# Nanobody replacements against a staphylococcal YueH-like protein

A lone phenylalanine sat amid the acidic residues of a helical site on the target, a YueH-like family protein from Staphylococcus. The binder was a nanobody. Nothing here was measured: all structures and outcomes came from computation.

Target sequence: MKIKNLHFNEIAGHVYIYENKVNQCMLIAIPDMHWSLEIDSSLNEDDMNEELVIHLFTLLDESTASQIADDIVKWIFES

Starting nanobody: QVQLQESGGGLVQAGGSLRLSCVASGRTEGLSTMVWFRQAPGKERKFVAAILGETPISAESVKGRFTISRDNAKNTVHLQMNSLKPEDTAVYYCHSRDSYYYKKYWGKGTQVTVSS

Co-folded model of the target and the binder:
Amino acid sequence: MKIKNLHFNEIAGHVYIYENKVNQCMLIAIPDMHWSLEIDSSLNEDDMNEELVIHLFTLLDESTASQIADDIVKWIFES
Amino acid sequence: QVQLQESGGGLVQAGGSLRLSCVASGRTEGLSTMVWFRQAPGKERKFVAAILGETPISAESVKGRFTISRDNAKNTVHLQMNSLKPEDTAVYYCHSRDSYYYKKYWGKGTQVTVSS
Repeated sequence: MKIKNLHFNEIAGHVYIYENKVNQCMLIAIPDMHWSLEIDSSLNEDDMNEELVIHLFTLLDESTASQIADDIVKWIFES
Repeated sequence: QVQLQESGGGLVQAGGSLRLSCVASGRTEGLSTMVWFRQAPGKERKFVAAILGETPISAESVKGRFTISRDNAKNTVHLQMNSLKPEDTAVYYCHSRDSYYYKKYWGKGTQVTVSS
């Protein structure tokens, strides 16, 4: 499980990234925003970014959602 | 270059309906899904709806009233707006992204005005 610090504009908090390899899914949670998403861990980087950003649009403006989605995807695919 | 063009806006009475369309043209091969945002006077631009694969995703304030659909070519999306309210008055923007090149595209917007 990865825990990353989210700092963007006035938004701060932890992002929890848990991969369940048995079920080929990934749970991404931002508790301070009361938000989580379960996503197919086999998605490529572009498809994962799209799924993350679209769901973040329901909570955040476009620029903030885009930056957070970009950061999360980079953390997922760096390792 | 990519250009997004919205159409279908106008003036409608409360309870009425409008259908918006967004057409993408140019180098569209790298674009992700097209997304609807809206901006009311003096407010920030807010998410309205998108379609991800076959799954529609919409803002809570429009659920049950707005329906998003996509043509097979994925270069055109539609927003069917039913049971319109004065609070739906806004400029509606089509948005798309090219995540590979980190480019973002916005249409010029179409005005929707809902009178009481």

Numbering runs sequentially along each chain, not by an antibody scheme. That phenylalanine, target F57, was covered by binder V35, F37 and F47. The nanobody's CDR1 and CDR2 loops lay against target E50, E51, I54 and H55, while CDR3 reached toward D46, E62 and D70. All replacements were in the binder, and each mutant was built on and compared with the running best.

## I57→S and K104→T

Together, I57→S and K104→T were predicted to destabilize the complex severely. No reliable pose emerged. In CDR2, I57 had packed against target I54 and H55; in CDR3, K104 had formed a salt bridge with target E62. Losing either the nonpolar bulk or the charge could have been responsible.

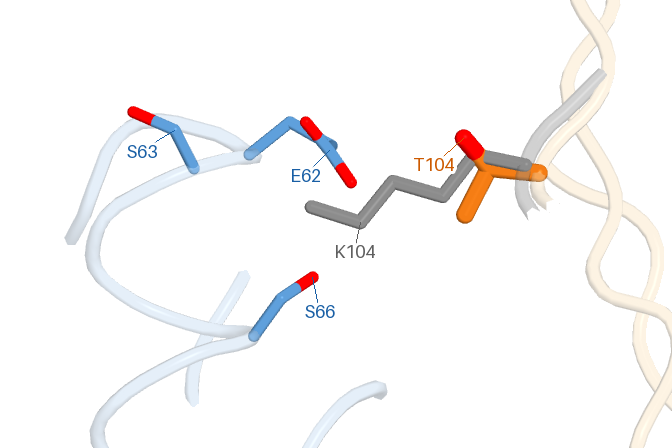
K104→T laid onto the earlier pose, with the old side chain gray, the new one orange, and target E62, S63 and S66 blue. In every panel, a dashed line is a polar contact in that particular model; the text counts only contacts that most of the models share.

## L52→I

Predicted affinity fell sharply with L52→I. The CDR2 leucine had rested against target E50 and E51, but the mutant could not be placed with confidence. Isoleucine is the same size but branches at the β-carbon, so shape probably mattered.

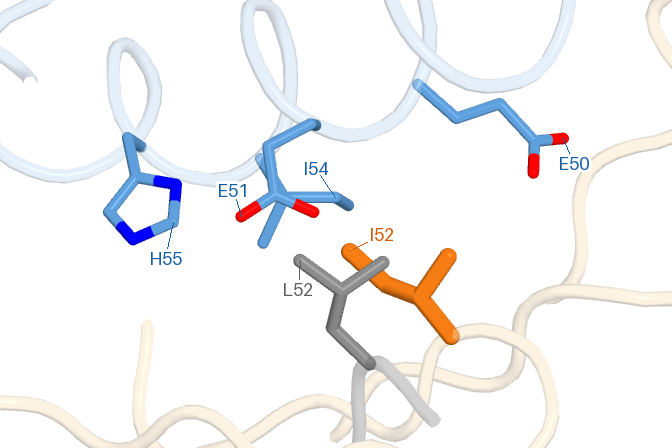
L52→I beside target E50, E51, I54 and H55.

## S32→G and L52→V

The modelled interface deteriorated greatly under S32→G and L52→V. S32, in CDR1, and L52 had both touched target E50, and the new pose was uncertain. Valine shares isoleucine's branching, although this pairing could not isolate its effect.

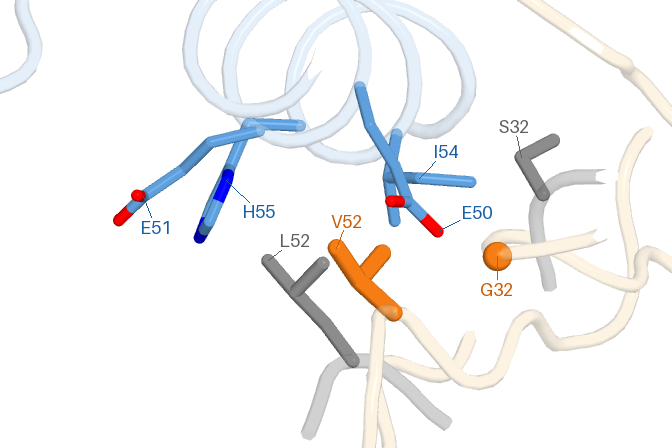
S32→G and L52→V on the earlier pose, near target E50, E51, I54 and H55.

## T33→N

T33→N brought a large drop in predicted affinity and left no dependable pose. This CDR1 threonine had packed on target E50 and I54, with a backbone hydrogen bond to E50. Asparagine lacks its methyl group and may have fitted poorly there.

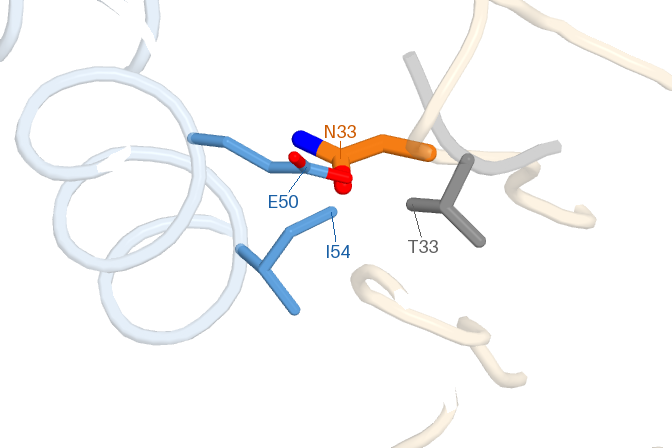
T33→N on the earlier pose, with target E50 and I54.

## S99→D

S99→D was predicted to destabilize the complex strongly. The CDR3 serine had hydrogen-bonded to target D46. The mutant's placement was unclear, but a carboxylate there would plausibly repel D46.

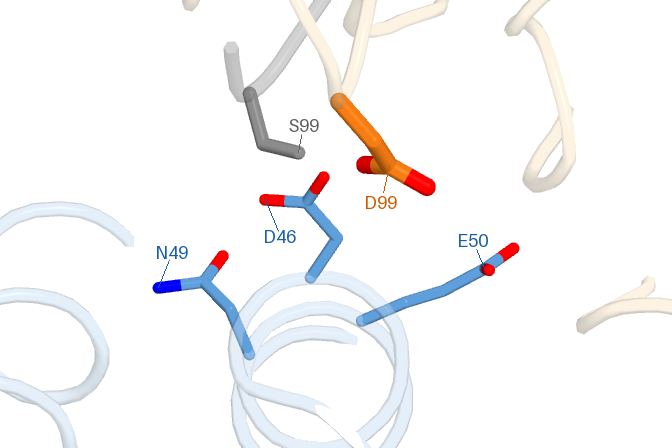
S99→D on the earlier pose, with target D46, N49 and E50.

## I57→L

With I57→L, predicted affinity decreased. Leucine kept the contacts with target I54 and H55 and added T58, and binder R97 gained a salt bridge to target E50. However, binder S32 and L52 lost their packing on E50, and T33 its backbone hydrogen bond. The new shape may have shifted the loops at a net cost.

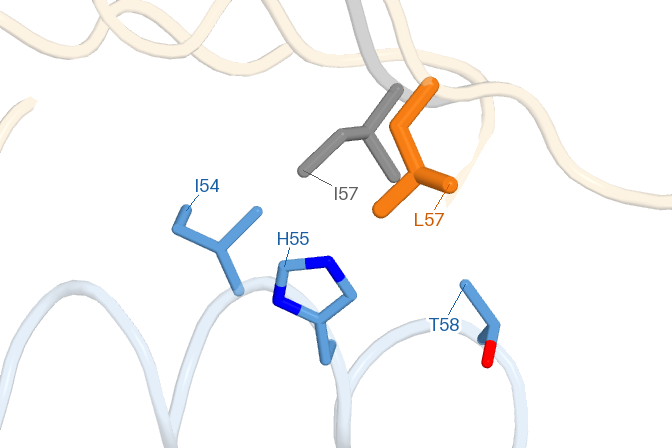
I57→L with target I54, H55 and T58.

## L52→N and K104→R

L52→N with K104→R left predicted affinity about unchanged. N52 hydrogen-bonded to target E51 in place of leucine's packing, and R104 paired with target D70 rather than E62. Target E50 lost contact with binder S32 and T33 but gained S99, while binder R97 reached target F57. Gains and losses apparently balanced, and the running best stayed.

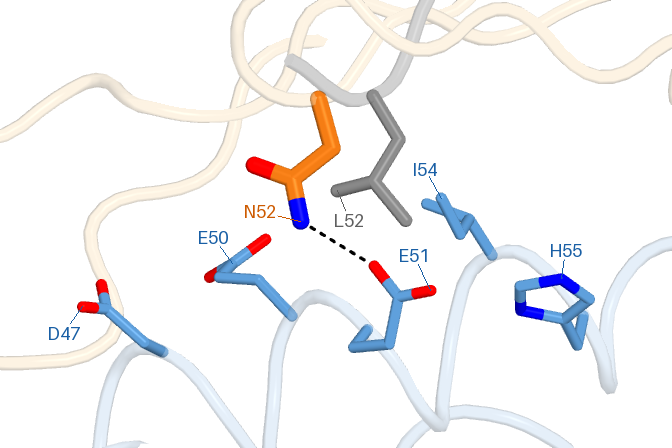
L52→N with target D47, E50, E51, I54 and H55.

## S32→G

The modelled interface improved with S32→G alone, and this mutant became the running best. Serine had packed on target E50, whereas glycine only grazed it. Binder T33 also lost packing on E50, and binder I57 on target I54. These losses did not explain the gain; glycine's backbone freedom may have let CDR1 settle more comfortably.

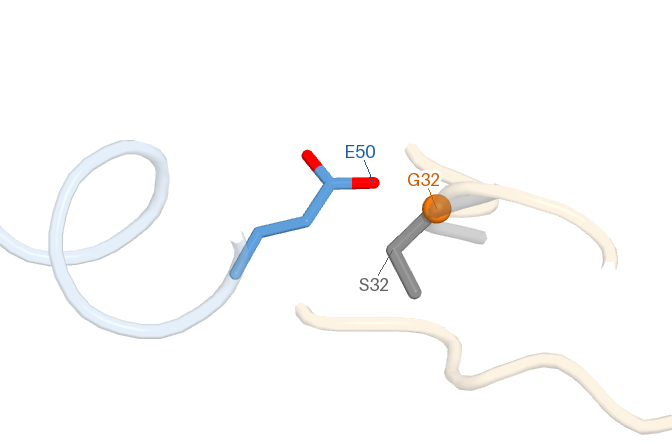
S32→G beside target E50.

## L52→V and K104→Q

Predicted affinity decreased steeply after L52→V and K104→Q, and no trustworthy pose remained. Valine shortened the side chain that had met target E50 and E51, while glutamine removed the charge that had paired with target E62. Either could have contributed.

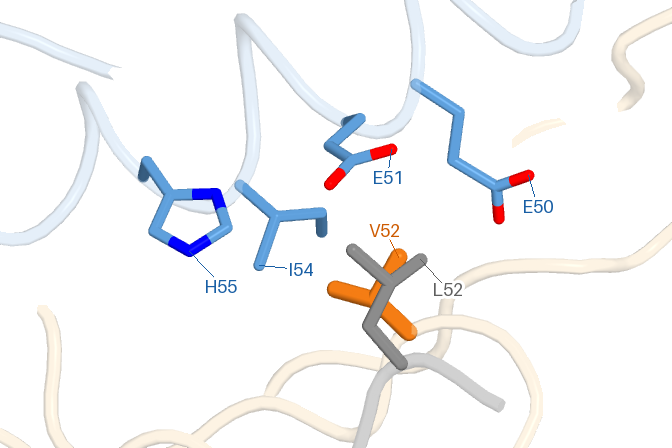
L52→V on the earlier pose, with target E50, E51, I54 and H55.

## L52→I and K104→R

Combining L52→I with K104→R was predicted to destabilize the complex greatly. The former contacts with target E50, E51 and E62 gave way to an uncertain pose. Arginine preserved the charge and had been tolerated alongside N52, making isoleucine the likelier cause.

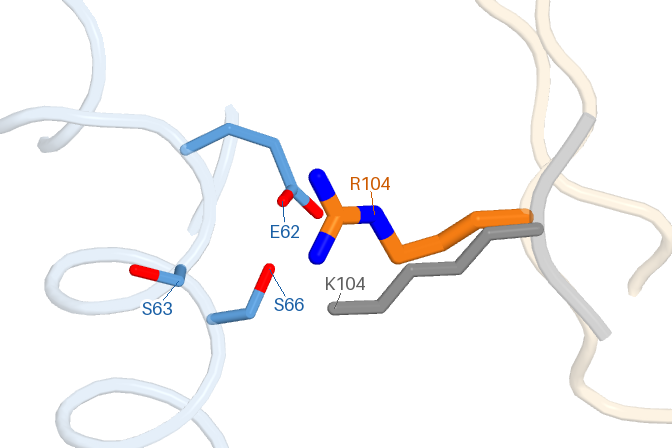
K104→R on the earlier pose, with target E62, S63 and S66.

## A50→S and Y102→M

Under A50→S and Y102→M, the modelled interface deteriorated markedly, with no convincing placement. Binder A50, in CDR2, had only brushed target I54, and Y102, in CDR3, had no consistent target contact. Such sparse contacts left the result unexplained.

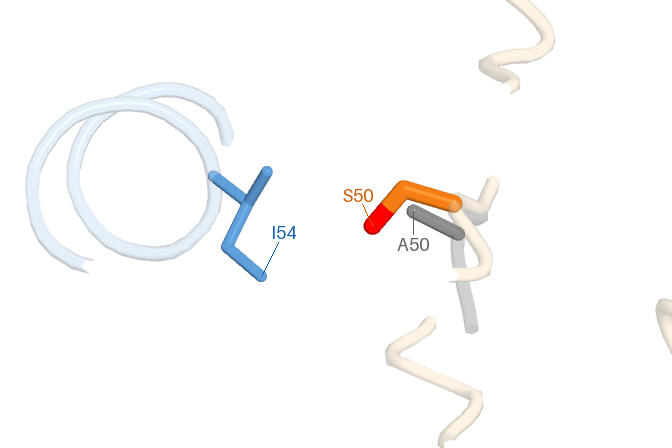
A50→S beside target I54.

## A50→I

A50→I lowered predicted affinity drastically. A larger nonpolar side chain might have extended alanine's light contact with target I54, but the mutant found no clear pose. There may have been too little room for a branched residue.

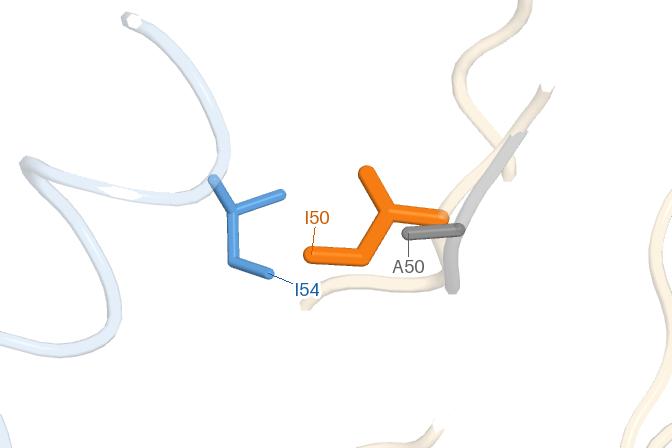
A50→I on the earlier pose, beside target I54.

## L52→D

L52→D was predicted to destabilize the complex heavily. Its pose was unresolved, but the replacement put a negative charge where leucine had lain against target E50 and E51. Repulsion would fit the contrast with neutral asparagine, though that had been tried only with K104→R.

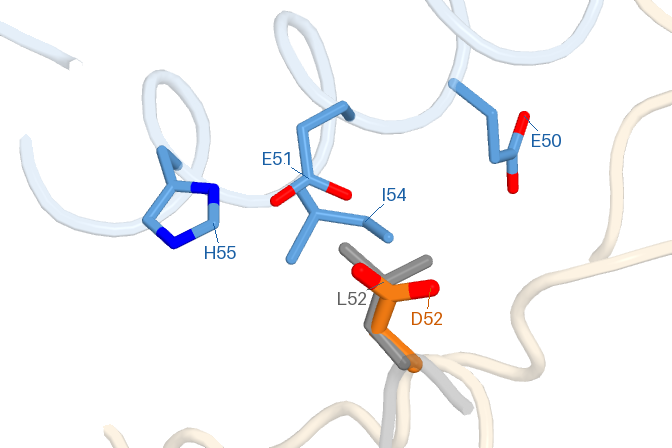
L52→D with target E50, E51, I54 and H55.

## T33→R

Predicted affinity plunged with T33→R, which gave no reliable pose. In the running best, threonine hydrogen-bonded to target E50 through both backbone and side chain, and packed on I54. Arginine offered a complementary charge but, like asparagine, probably could not reproduce that compact fit.

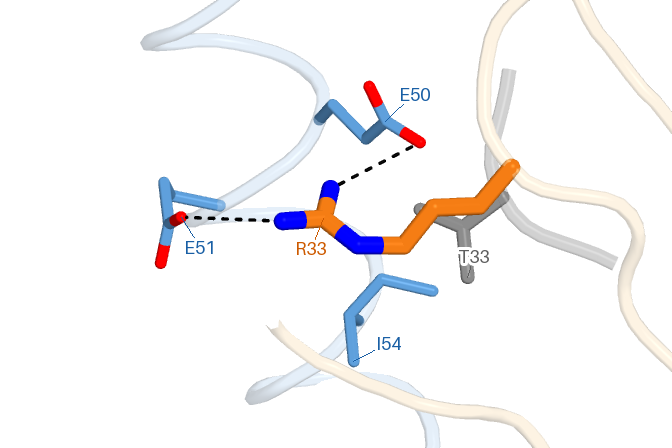
T33→R with target E50, E51 and I54.

## I57→T and S99→A

I57→T and S99→A made the modelled interface deteriorate badly, leaving the pose in doubt. Binder I57 had packed on target H55, and S99 on target D46. Both side chains shrank, and their effects could not be separated.

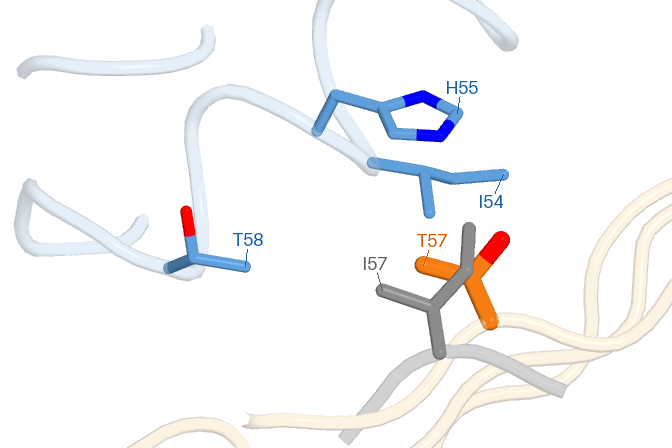
I57→T with target I54, H55 and T58.

## A50→M and L52→V

A large decrease in predicted affinity followed A50→M and L52→V. Methionine packed on target I54 more fully than alanine had, but valine left E50 and E51 and scarcely reached I54. Binder R97 gained a salt bridge to target E50, and Y102 met D46. Meanwhile, binder T33 lost a hydrogen bond to E50, I57 its packing on H55, and K104 its packing on E62. The losses seemingly outweighed the gains.

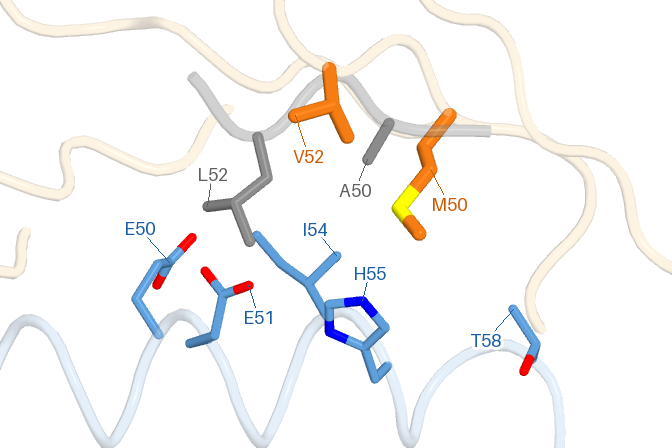
A50→M and L52→V with target E50, E51, I54, H55 and T58.

## L52→I and R97→Y

The pair L52→I and R97→Y was predicted to destabilize the complex profoundly, and no credible pose was found. In CDR3, R97 had hydrogen-bonded to target N49, packed on V53 and formed a salt bridge with D70. Tyrosine cannot supply that charge, but L52→I, beside target E50 and E51, had already been damaging alone.

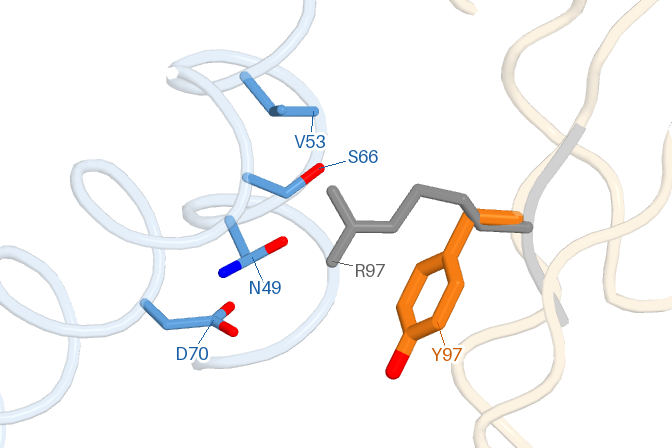
R97→Y on the earlier pose, with target N49, V53, S66 and D70.

## G32→S and Y102→W

With G32→S and Y102→W, the modelled interface deteriorated sharply and the pose became uncertain. Restoring serine beside target E50 undid the earlier favorable replacement. Y102 had no stable target contact, so the contacts did not show what tryptophan contributed.

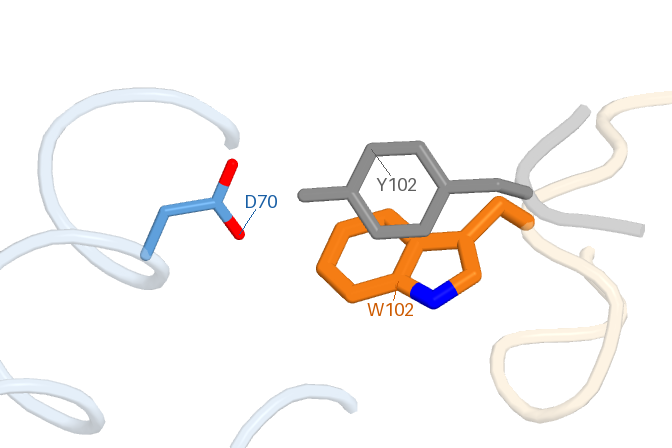
Y102→W with target D70.

## S99→P and Y100→K

Predicted affinity increased with S99→P and Y100→K, giving a new running best. Proline packed on target D46 as serine had, and binder I57 regained target I54. Neither tyrosine nor lysine at position 100 held a lasting target contact. Proline may have stiffened CDR3, and lysine may have complemented the acidic surface from a distance, but neither was tried alone.

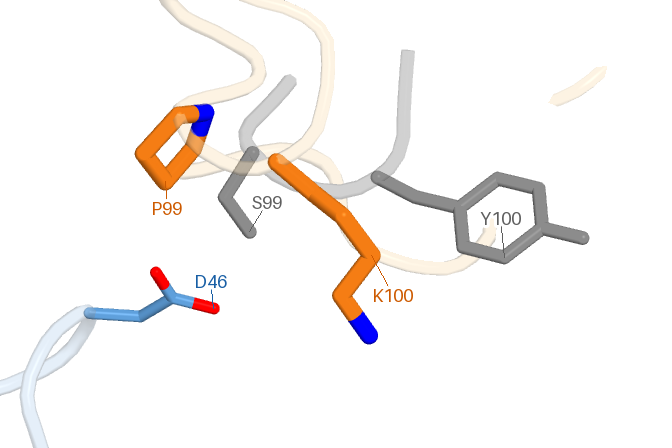
S99→P and Y100→K, with target D46.

## The final design

The best design overall carried S32→G, S99→P and Y100→K. Its modelled interface was greatly improved over the start, though predicted with only moderate confidence.

Final nanobody: QVQLQESGGGLVQAGGSLRLSCVASGRTEGLGTMVWFRQAPGKERKFVAAILGETPISAESVKGRFTISRDNAKNTVHLQMNSLKPEDTAVYYCHSRDPKYYKKYWGKGTQVTVSS

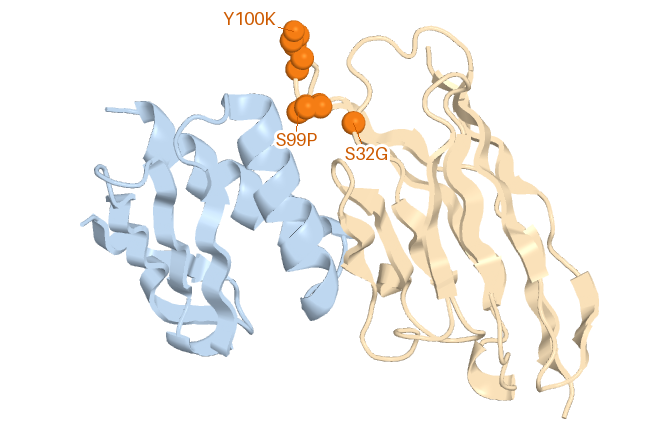
The final complex, with the target pale blue, the binder pale orange, and side chains that differ from the start as orange spheres.

## What the target wanted

The predictions favored nonpolar packing flanked by positive charge. Binder V35, F37 and F47 covered target F57, while H95 and W106 met E62; none of these was varied. A small A50, leucine at 52 and isoleucine at 57 suited the surface around target I54, and a compact T33 held target E50. Binder R97 and K104 supplied charges for target D70 and E62, although neither was replaced alone. Glycine was favored at binder position 32, as was proline at 99 together with lysine at 100.

The predictions argued against acidic residues at binder positions 52 and 99, β-branching at 52, and larger side chains at 33 or 50. Even exchanging leucine and isoleucine at 52 or 57 lowered predicted affinity, suggesting that this site demanded the right shape as well as the right chemistry.